# Designing a minibinder against an ankyrin repeat protein

The target is an ankyrin repeat-containing protein from Solanoideae.

Target sequence: MIKYYDLVAAGIKARNGFDALHIAAKQGDLGVVKVQMLVHPELSMSVDVADTTTLHSATNQGHIKVVNYLLEVESSFTTIAKSNGKTALHSAARNGHVQVVKAPLNKEAGIASRMDTKGQNALHMAVKGQNLEVVEELIRADAKLINIIDIKGNTALHIAARKGRAQVCYFLAYM

Starting binder: MEEELEKEFEELFEEGKPEEAPELFVDKLEEAENSENSEELIDKYVKIFLKAKRKYKKKKLKKKQ

Backbone model:
């Protein structure tokens, strides 16, 4: 009885700490993120049902201070992929968060070339948005991305053209 | 024809004004967006442009050697 209740209470405590960490990362609350990481260091690599890490949550929302802190504490976050193969860089690129895009590029040289389950890299994601600055940052990091095809045989230029992204098309065509 | 457009891109690349082939390409994409077969034409024009660009870059690399 006592041991069973202890195990249940520990499970509740760990789950509550996970929820608090992810909520704080989504909201950009660096102070709460720091406290949660100190109190519950085991939660740093925790994922939700979609394999979303704390880093993915912060990158989706563009919270650069939280992103920088998480990568300072644990740089291997850059290589963690969701069940669909997307890393935090994929998410930052699609959402057009320029400052957040730079953080994983600085931590992991090969991260821009990582492909999701559709064969799409971060440049494929970036051209779906309209933030040309993100496209420029990715190409500056690895110009070979321009020629990479996904599983359908499409480069980023194909995707930009299909999406009607004229400015991105011009930039990719120029390069 | 595909060959005619490919040659047009190649000629623009050879003239050494880096903006002209991309400008024509984007104009062609805008035309394709308004056509009945827009998705097919867009994919075709991207393929043609990239083929001409690769040919030009190969020539440029050989000259550097």
């Amino acid at each position: 009885m006592i041991k069973y209740y202890d195990l249940v209470a520990a499970g509740i405590k760990a789950r509550n700490g996970f929820d608090a960490l992810h909520i704080a990362a989504k909201q950009g609350d660096l102070g709460v993120v720091k406290v949660q990481m100190l109190v519950h260091p085991e939660l740093s690599m925790s994922v939700d049902v979609a394999d979303t890490t704390t880093l993915h949550s912060a990158t989706n929302q563009g919270h650069i201070k939280v992103v920088n802190y998480l990568l300072e504490v644990e740089s291997s976050f850059t290589t963690i992929a969701k069940s669909n193969g997307k890393t935090a860089l994929h998410s930052a690129a699609r959402n057009g968060h320029v400052q957040v895009v730079k953080a994983p590029l600085n931590k992991e040289a090969g991260i821009a070339s990582r492909m999701d389950t559709k064969g799409q890299n971060a440049l494929h994601m970036a051209v779906k948005g309209q933030n040309l600055e993100v496209v420029e940052e990715l190409i500056r990091a690895d110009a070979k991305l321009i020629n990479i095809i996904d599983i359908k045989g499409n480069t980023a230029l194909h995707i930009a053209a299909r999406k009607g992204r004229a400015q991105v098309c011009y930039f990719l065509a120029y390069m | 024809m595909e060959e005619e457009l490919e040659k047009e891109f190649e000629e623009l690349f050879e003239e050494g004004k880096p903006e002209e082939a991309p400008e024509l390409f984007v104009d062609k994409l805008e035309e394709a967006e308004n056509s009945e077969n827009s998705e097919e034409l867009i994919d075709k024009y991207v393929k043609i442009f990239l083929k001409a660009k690769r040919k030009y870059k190969k020539k440029k690399l050989k000259k550097k050697q």

Every structure and outcome here is a model's prediction, not an experimental result.

## Round 1: P22->A + E23->K

In the binder's second helix, P22 rests against target Y170, A173 and Y174, and E23 against Y170. Is the predicted effect of P22->A + E23->K on affinity positive, negative, or null?

Result: Null. The starting design remains the reference, the best so far.

A22 meets the same three target residues, while K23 only grazes Y170. A small nonpolar side chain seems sufficient at 22.

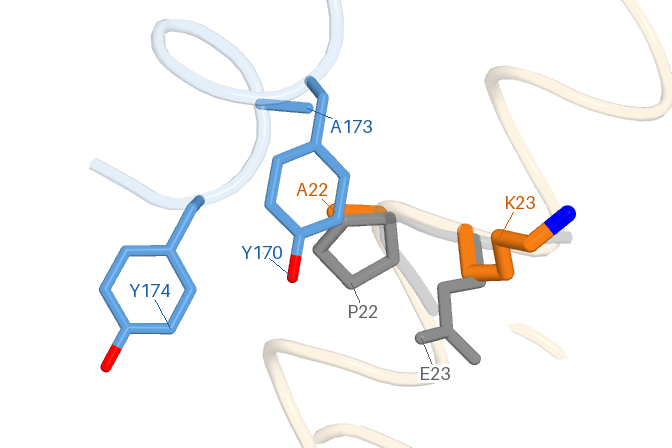
P22->A + E23->K beside target Y170, A173 and Y174, with old side chains gray, new ones orange and target residues blue. Each close-up shows one of several predicted models, with close polar atoms joined by dashes; some don't hold up in repeat predictions, and the text doesn't count them.

## Round 2: L29->F + E33->R

Further along that helix, L29 sits against target A161 and C169, and E33 brushes A161 and G164. Is L29->F + E33->R harmful or helpful to predicted binding?

Result: Harmful, apparently.

The variant cannot be placed reliably. Phenylalanine may crowd the site, or target R162 may repel the arginine; the pair does not separate these possibilities.

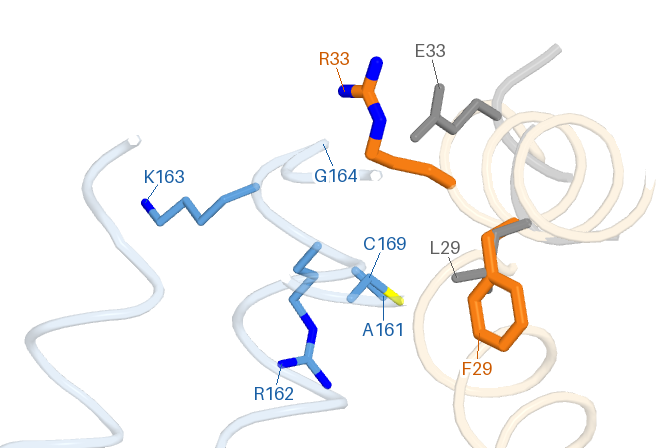
L29->F + E33->R near target A161, R162, G164 and C169.

## Round 3: E39->N + D43->A

In the binder's third helix, E39 and D43 both form salt bridges with target R162. How would modelled binding shift with E39->N + D43->A?

Result: It would likely weaken sharply.

No dependable pose emerges. Neither replacement is charged, so R162 probably suffers from losing both acidic partners.

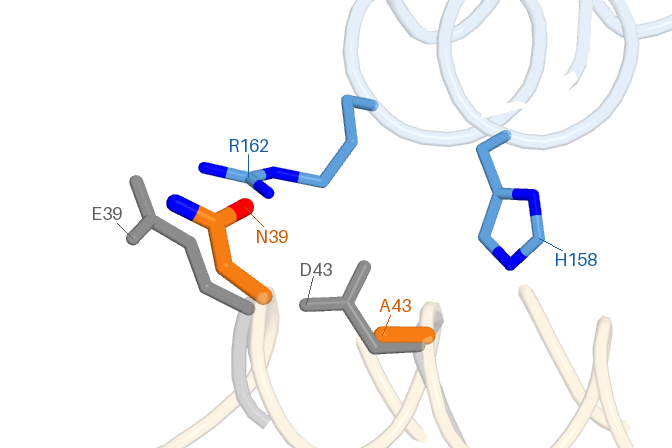
E39->N + D43->A laid onto the reference pose, near target H158 and R162.

## Round 4: P18->M + E39->D

Binder loop residue P18 leans on target Y174, and E39 pairs with target R162. Does P18->M + E39->D strengthen predicted binding?

Result: No, it stays about the same, and neither substitution is kept.

D39 preserves the salt bridge despite being shorter. M18 hardly reaches Y174, and binder K53 loses its hydrogen bond to target L172, at no evident net cost.

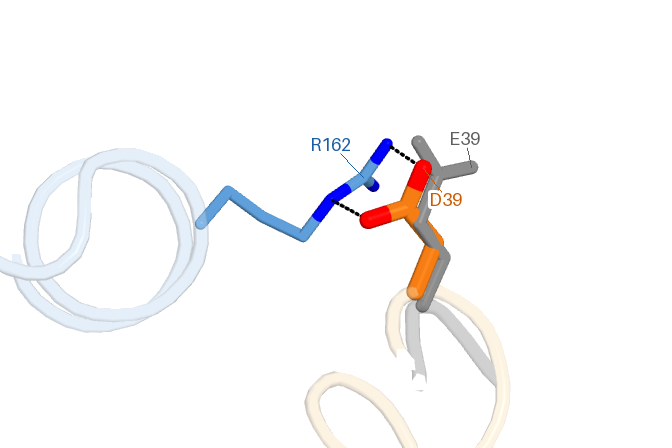
E39->D beside target R162.

## Round 5: E33->M + K57->Y

Binder E33 skims target A161 and G164, while K57, in the third helix, hydrogen bonds to the backbone of target M175. Is the computed effect of E33->M + K57->Y on affinity positive, negative, or null?

Result: Negative.

The variant's position is uncertain. Losing the lysine's hydrogen bond could matter, but methionine may share the blame.

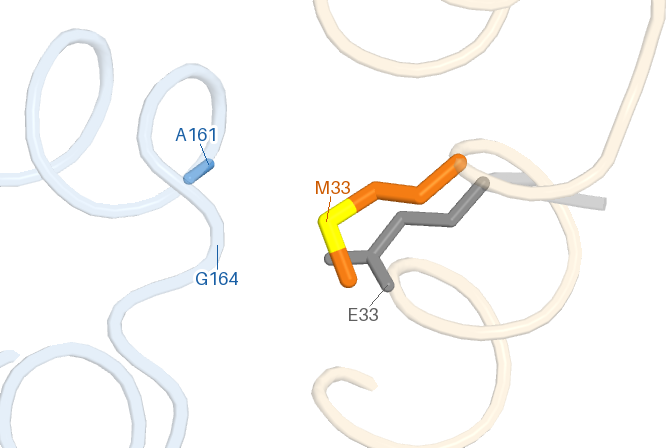
E33->M near target A161 and G164.

## Round 6: D43->L + K53->E

Binder D43 pairs with target R162, and K53, in the same helix, hydrogen bonds to the backbone of target L172, A173 and M175. Is D43->L + K53->E harmful or helpful to modelled binding?

Result: Very harmful, apparently.

No reliable complex is predicted. Leucine cannot form a salt bridge, and glutamate cannot donate hydrogen bonds to backbone carbonyls, so either could be responsible.

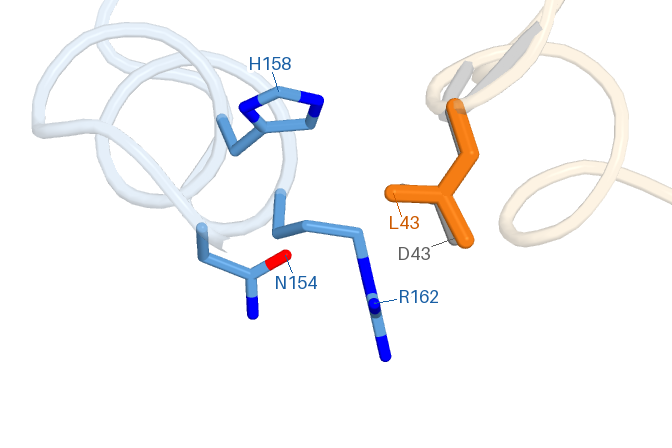
D43->L laid onto the reference pose, near target N154, H158 and R162.

## Round 7: L29->W

Binder L29 nestles against target A161 and C169. How would predicted binding shift if the binder took on L29->W?

Result: It would likely weaken a great deal.

The model finds no convincing placement. With these small target residues the helices probably approach closely, leaving room for leucine but not an aromatic ring. That would also fit round 2.

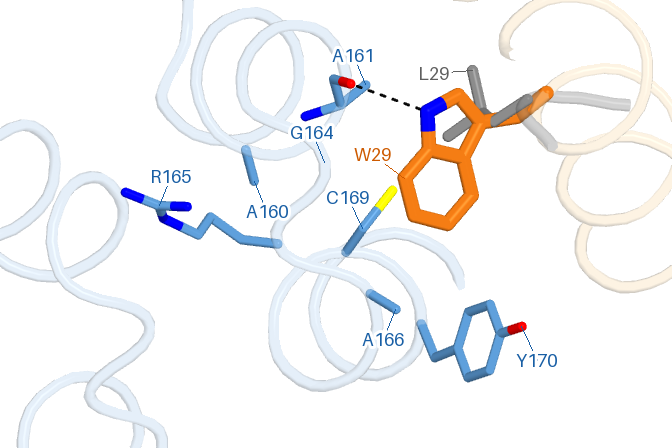
L29->W amid target A160, A161, A166, C169 and Y170.

## Round 8: L50->S

L50, in the binder's third helix, lies against target L157. Does L50->S strengthen computed binding?

Result: No, it stays about the same, so the leucine remains.

S50 makes only slight contact with L157. Binder V46 also covers that leucine in the reference, which may explain the tolerance.

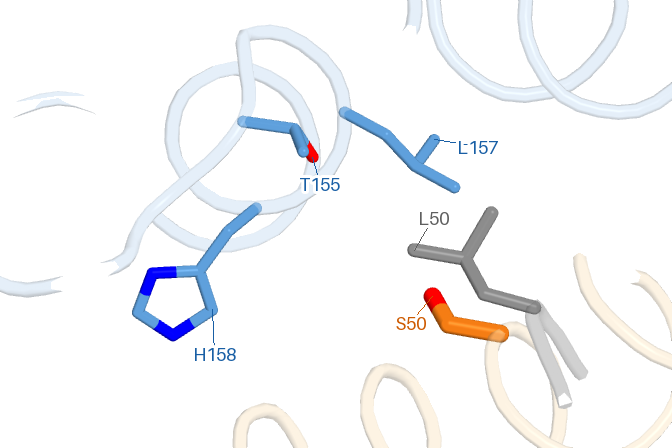
L50->S near target T155, L157 and H158.

## Round 9: K53->Y

Binder K53 reaches the backbone of target L172, A173 and M175, where a target helix ends. Is the predicted effect of K53->Y on affinity positive, negative, or null?

Result: Strongly negative.

The pose becomes unreliable. Helix ends expose carbonyl oxygens that suit a flexible, positively charged donor, a role that rigid, neutral tyrosine probably cannot fill.

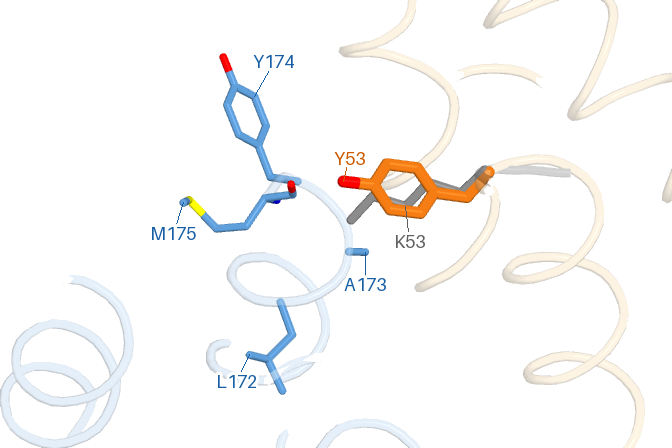
K53->Y laid onto the reference pose, beside target L172 through M175.

## Round 10: K53->I

The same binder lysine, bonded to the target backbone, now becomes a branched hydrocarbon. Is K53->I harmful or helpful to predicted binding?

Result: Harmful, apparently, though less so than tyrosine.

Again no pose is trustworthy. Isoleucine's side chain donates no hydrogen bonds, and every replacement tried here lacks the charged amine, suggesting that this group matters.

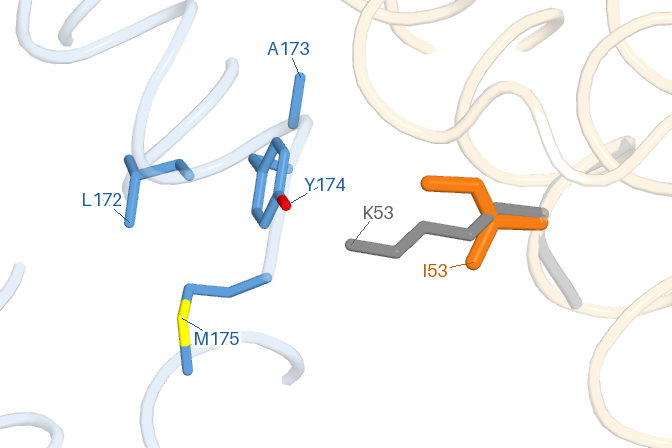
K53->I laid onto the reference pose, beside target L172 through M175.

## Round 11: D27->E + E39->D

D27, in the binder's second helix, has no stable target contact, while E39 pairs with target R162. How would modelled binding shift with D27->E + E39->D?

Result: It would probably strengthen. This variant becomes the reference.

Neither new residue holds a consistent target contact here, so the contacts do not explain the gain. Glutamate favors helices more than aspartate does, which might help at 27, but that substitution is never tested alone.

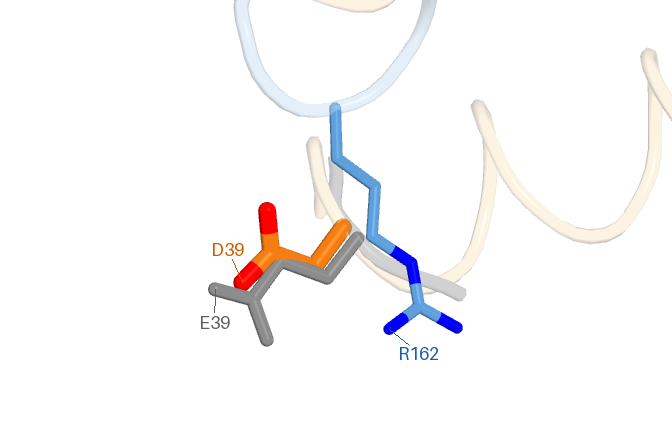
E39->D near target R162.

## Round 12: E19->Y + K57->H

E19, early in the binder's second helix, grazes target Y170 and Y174, and K57 bonds to the backbone of target M175. Does E19->Y + K57->H strengthen predicted binding?

Result: No, it gets weaker.

Y19 settles against Y174, but H57 makes no lasting contact. As in round 5, losing the lysine is a plausible but unisolated cause.

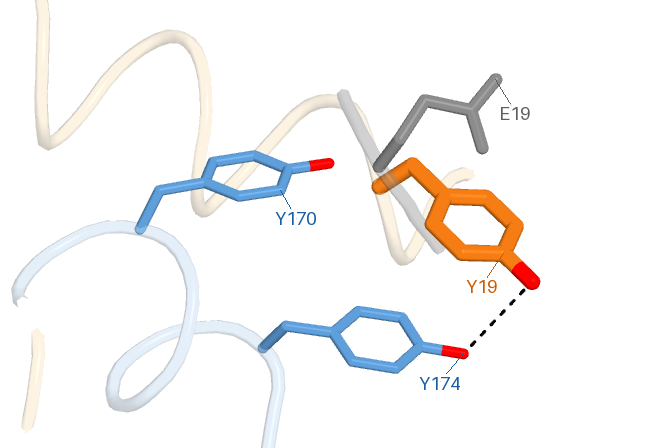
E19->Y beside target Y170 and Y174.

## Round 13: E15->N + F25->L

E15, in the binder's first helix, has no regular target contact, while F25, in the second, touches target L157 and A173. Is the computed effect of E15->N + F25->L on affinity positive, negative, or null?

Result: Positive. Both substitutions join the reference.

N15 makes no steady contact, and L25 retains only L157. Meanwhile binder F49 gains contact with L157, and E19 with target Y174. The smaller leucine may let its neighbors settle, though N15 could also contribute.

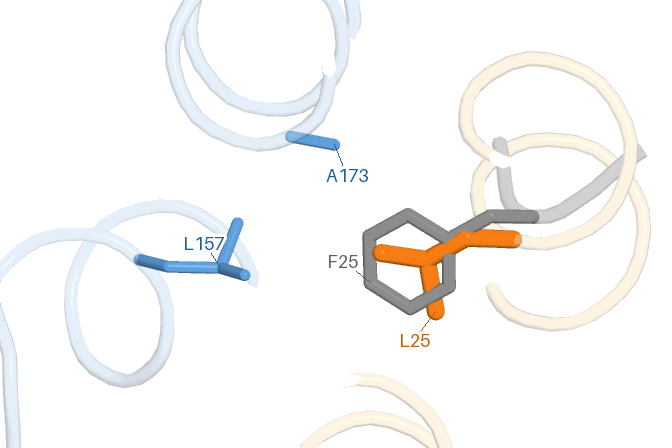
F25->L near target L157 and A173.

## Round 14: K47->D

K47, in the binder's third helix, makes no sustained contact with the target. Is K47->D harmful or helpful to predicted binding?

Result: Very helpful, apparently. D47 is carried into the reference.

The aspartate hydrogen bonds to target H158. It also replaces a positive charge with a negative one near the H158 and R162 patch, and both effects probably contribute.

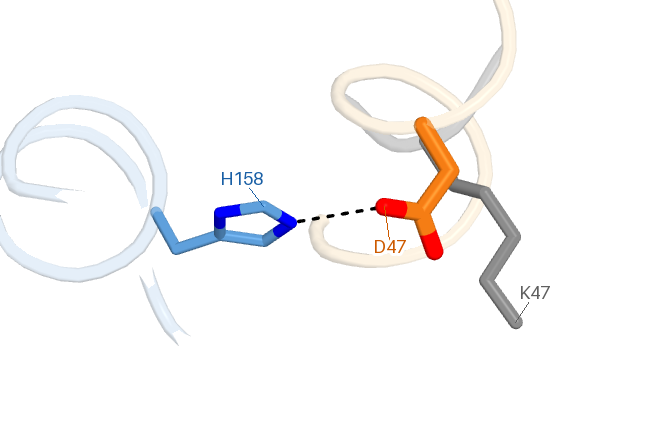
K47->D beside target H158.

## Round 15: P18->V + F49->V

Binder P18 rests on target Y174, and F49, in the third helix, spans target L157 and A173. How would computed binding shift with P18->V + F49->V?

Result: It would likely weaken sharply.

V18 still meets Y174, but V49 loses A173 and scarcely reaches L157. Binder L25 contacts L157, while E19 loses target Y170 and V26 loses target C169. A gap left by the ring is the likelier cause, although the substitutions come together.

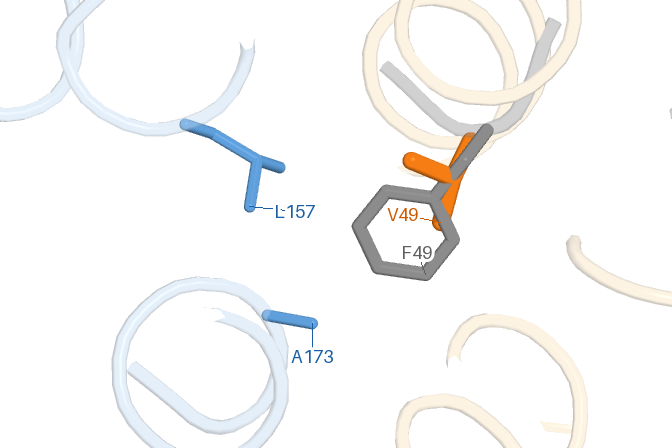
F49->V near target L157 and A173.

## Round 16: K28->M

K28, in the binder's second helix, has no persistent target contact. Does K28->M strengthen modelled binding?

Result: No, it stays about the same, and the reference stands.

M28 also stays clear of the target, so its added hydrophobicity presumably has nothing there to act on.

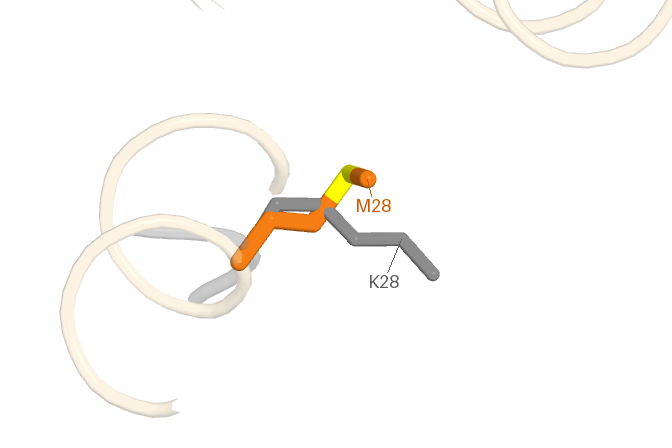
K28->M, with no target residue close enough to draw.

## Round 17: E10->K + E19->K

E10, in the binder's first helix, lacks stable target contacts, while E19 now lies against target Y170 and Y174. Is the predicted effect of E10->K + E19->K on affinity positive, negative, or null?

Result: Null. Neither is kept.

K10 remains out of contact, K19 keeps only Y174, and binder F49 loses target L157. Position 19 may serve through its carbon chain more than its charge.

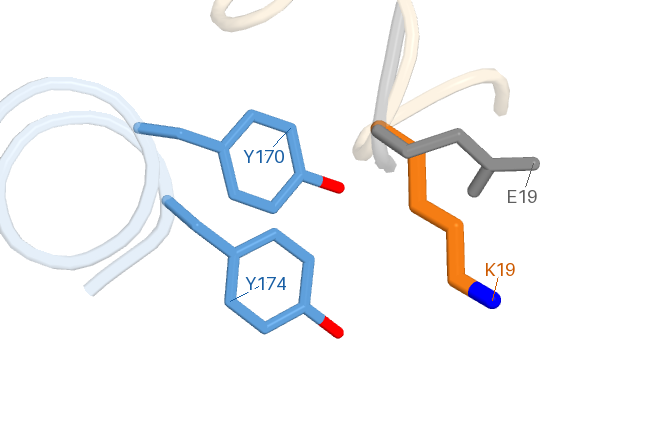
E19->K beside target Y170 and Y174.

## Round 18: L29->F + D43->E

Binder L29 fits against target A161 and C169, while D43 touches target H158 and pairs with R162. Is L29->F + D43->E harmful or helpful to computed binding?

Result: Very harmful, apparently.

F29 keeps both contacts, but E43 loses the salt bridge and only skims H158. Binder D39, which pairs with R162 in the current reference, loses that bridge, V26 loses target C169, and L50 loses target L157. The ring may wedge the helices apart, consistent with rounds 2 and 7, or the longer acid may fit poorly.

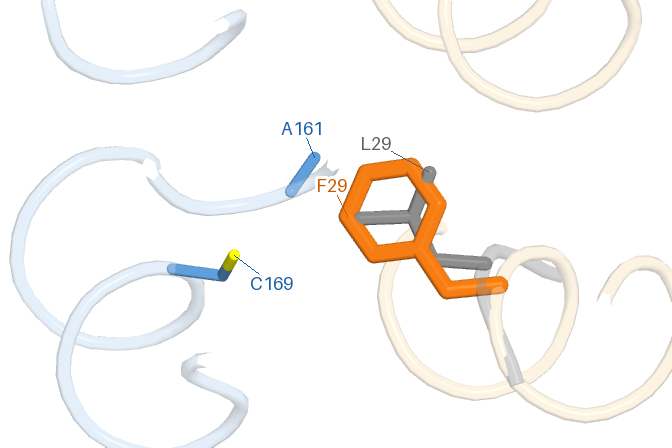
L29->F against target A161 and C169.

## Round 19: E11->R + K55->R

Neither E11, in the binder's first helix, nor K55, in the third, holds a target contact. How would predicted binding shift with E11->R + K55->R?

Result: It would probably not shift, and the reference is unchanged.

Neither arginine engages the target, which likely explains the indifference.

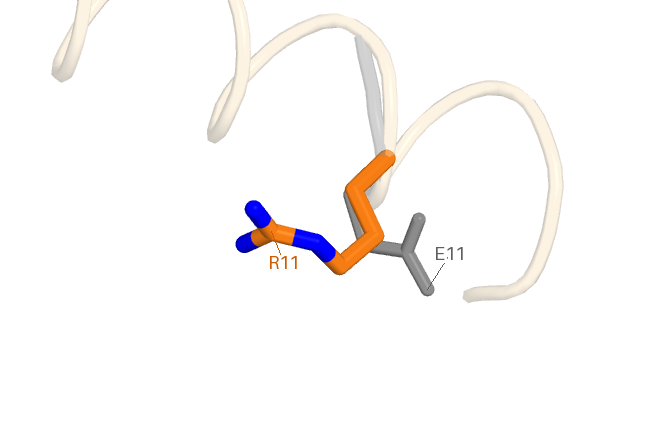
E11->R, with no target residue close enough to draw.

## What this target wants from a binder

The best design is the reference from round 14, carrying E15->N + F25->L + D27->E + E39->D + K47->D. Its modelled interface is confident, and its predicted binding is far better than the starting design's.

Final binder: MEEELEKEFEELFENGKPEEAPELLVEKLEEAENSENSDELIDKYVDIFLKAKRKYKKKKLKKKQ

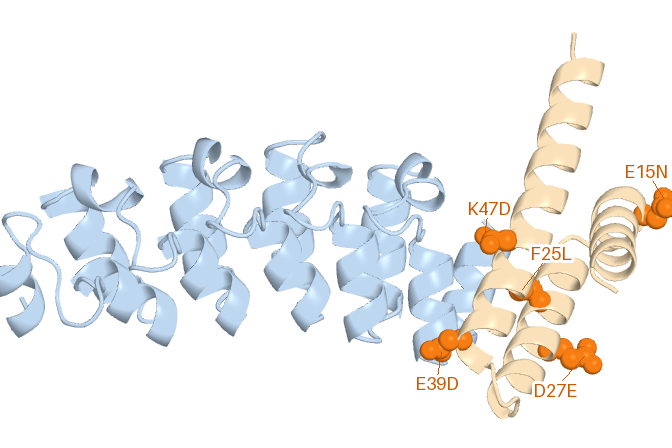
The final complex, with the target pale blue, the binder pale orange and side chains that differ from the start as orange spheres.

The predictions favor acidic binder residues facing target H158 and R162. Aspartates at 39 and 43 pair with the arginine, and D47, the only gain traced to a single substitution, bonds to the histidine. Position 39 accepts either acid, whereas every variant replacing D43 fares much worse, always alongside another substitution.

Across the nonpolar surface of target L157, A161, C169 and A173, the predictions favor hydrophobic side chains of matching size: leucine at binder position 29 and probably phenylalanine at 49, with V26, I42 and V46 also in contact. Binder P18, E19, P22 and E23 cover the target tyrosines Y170 and Y174 and appear more tolerant, as does L50 beside L157.

At the target's helix end, the predictions favor lysine at binder position 53, which bonds to the A173 backbone in the final design, and more tentatively at 57. They argue against aromatic rings at 29, replacing K53, and stripping away the acids that face R162.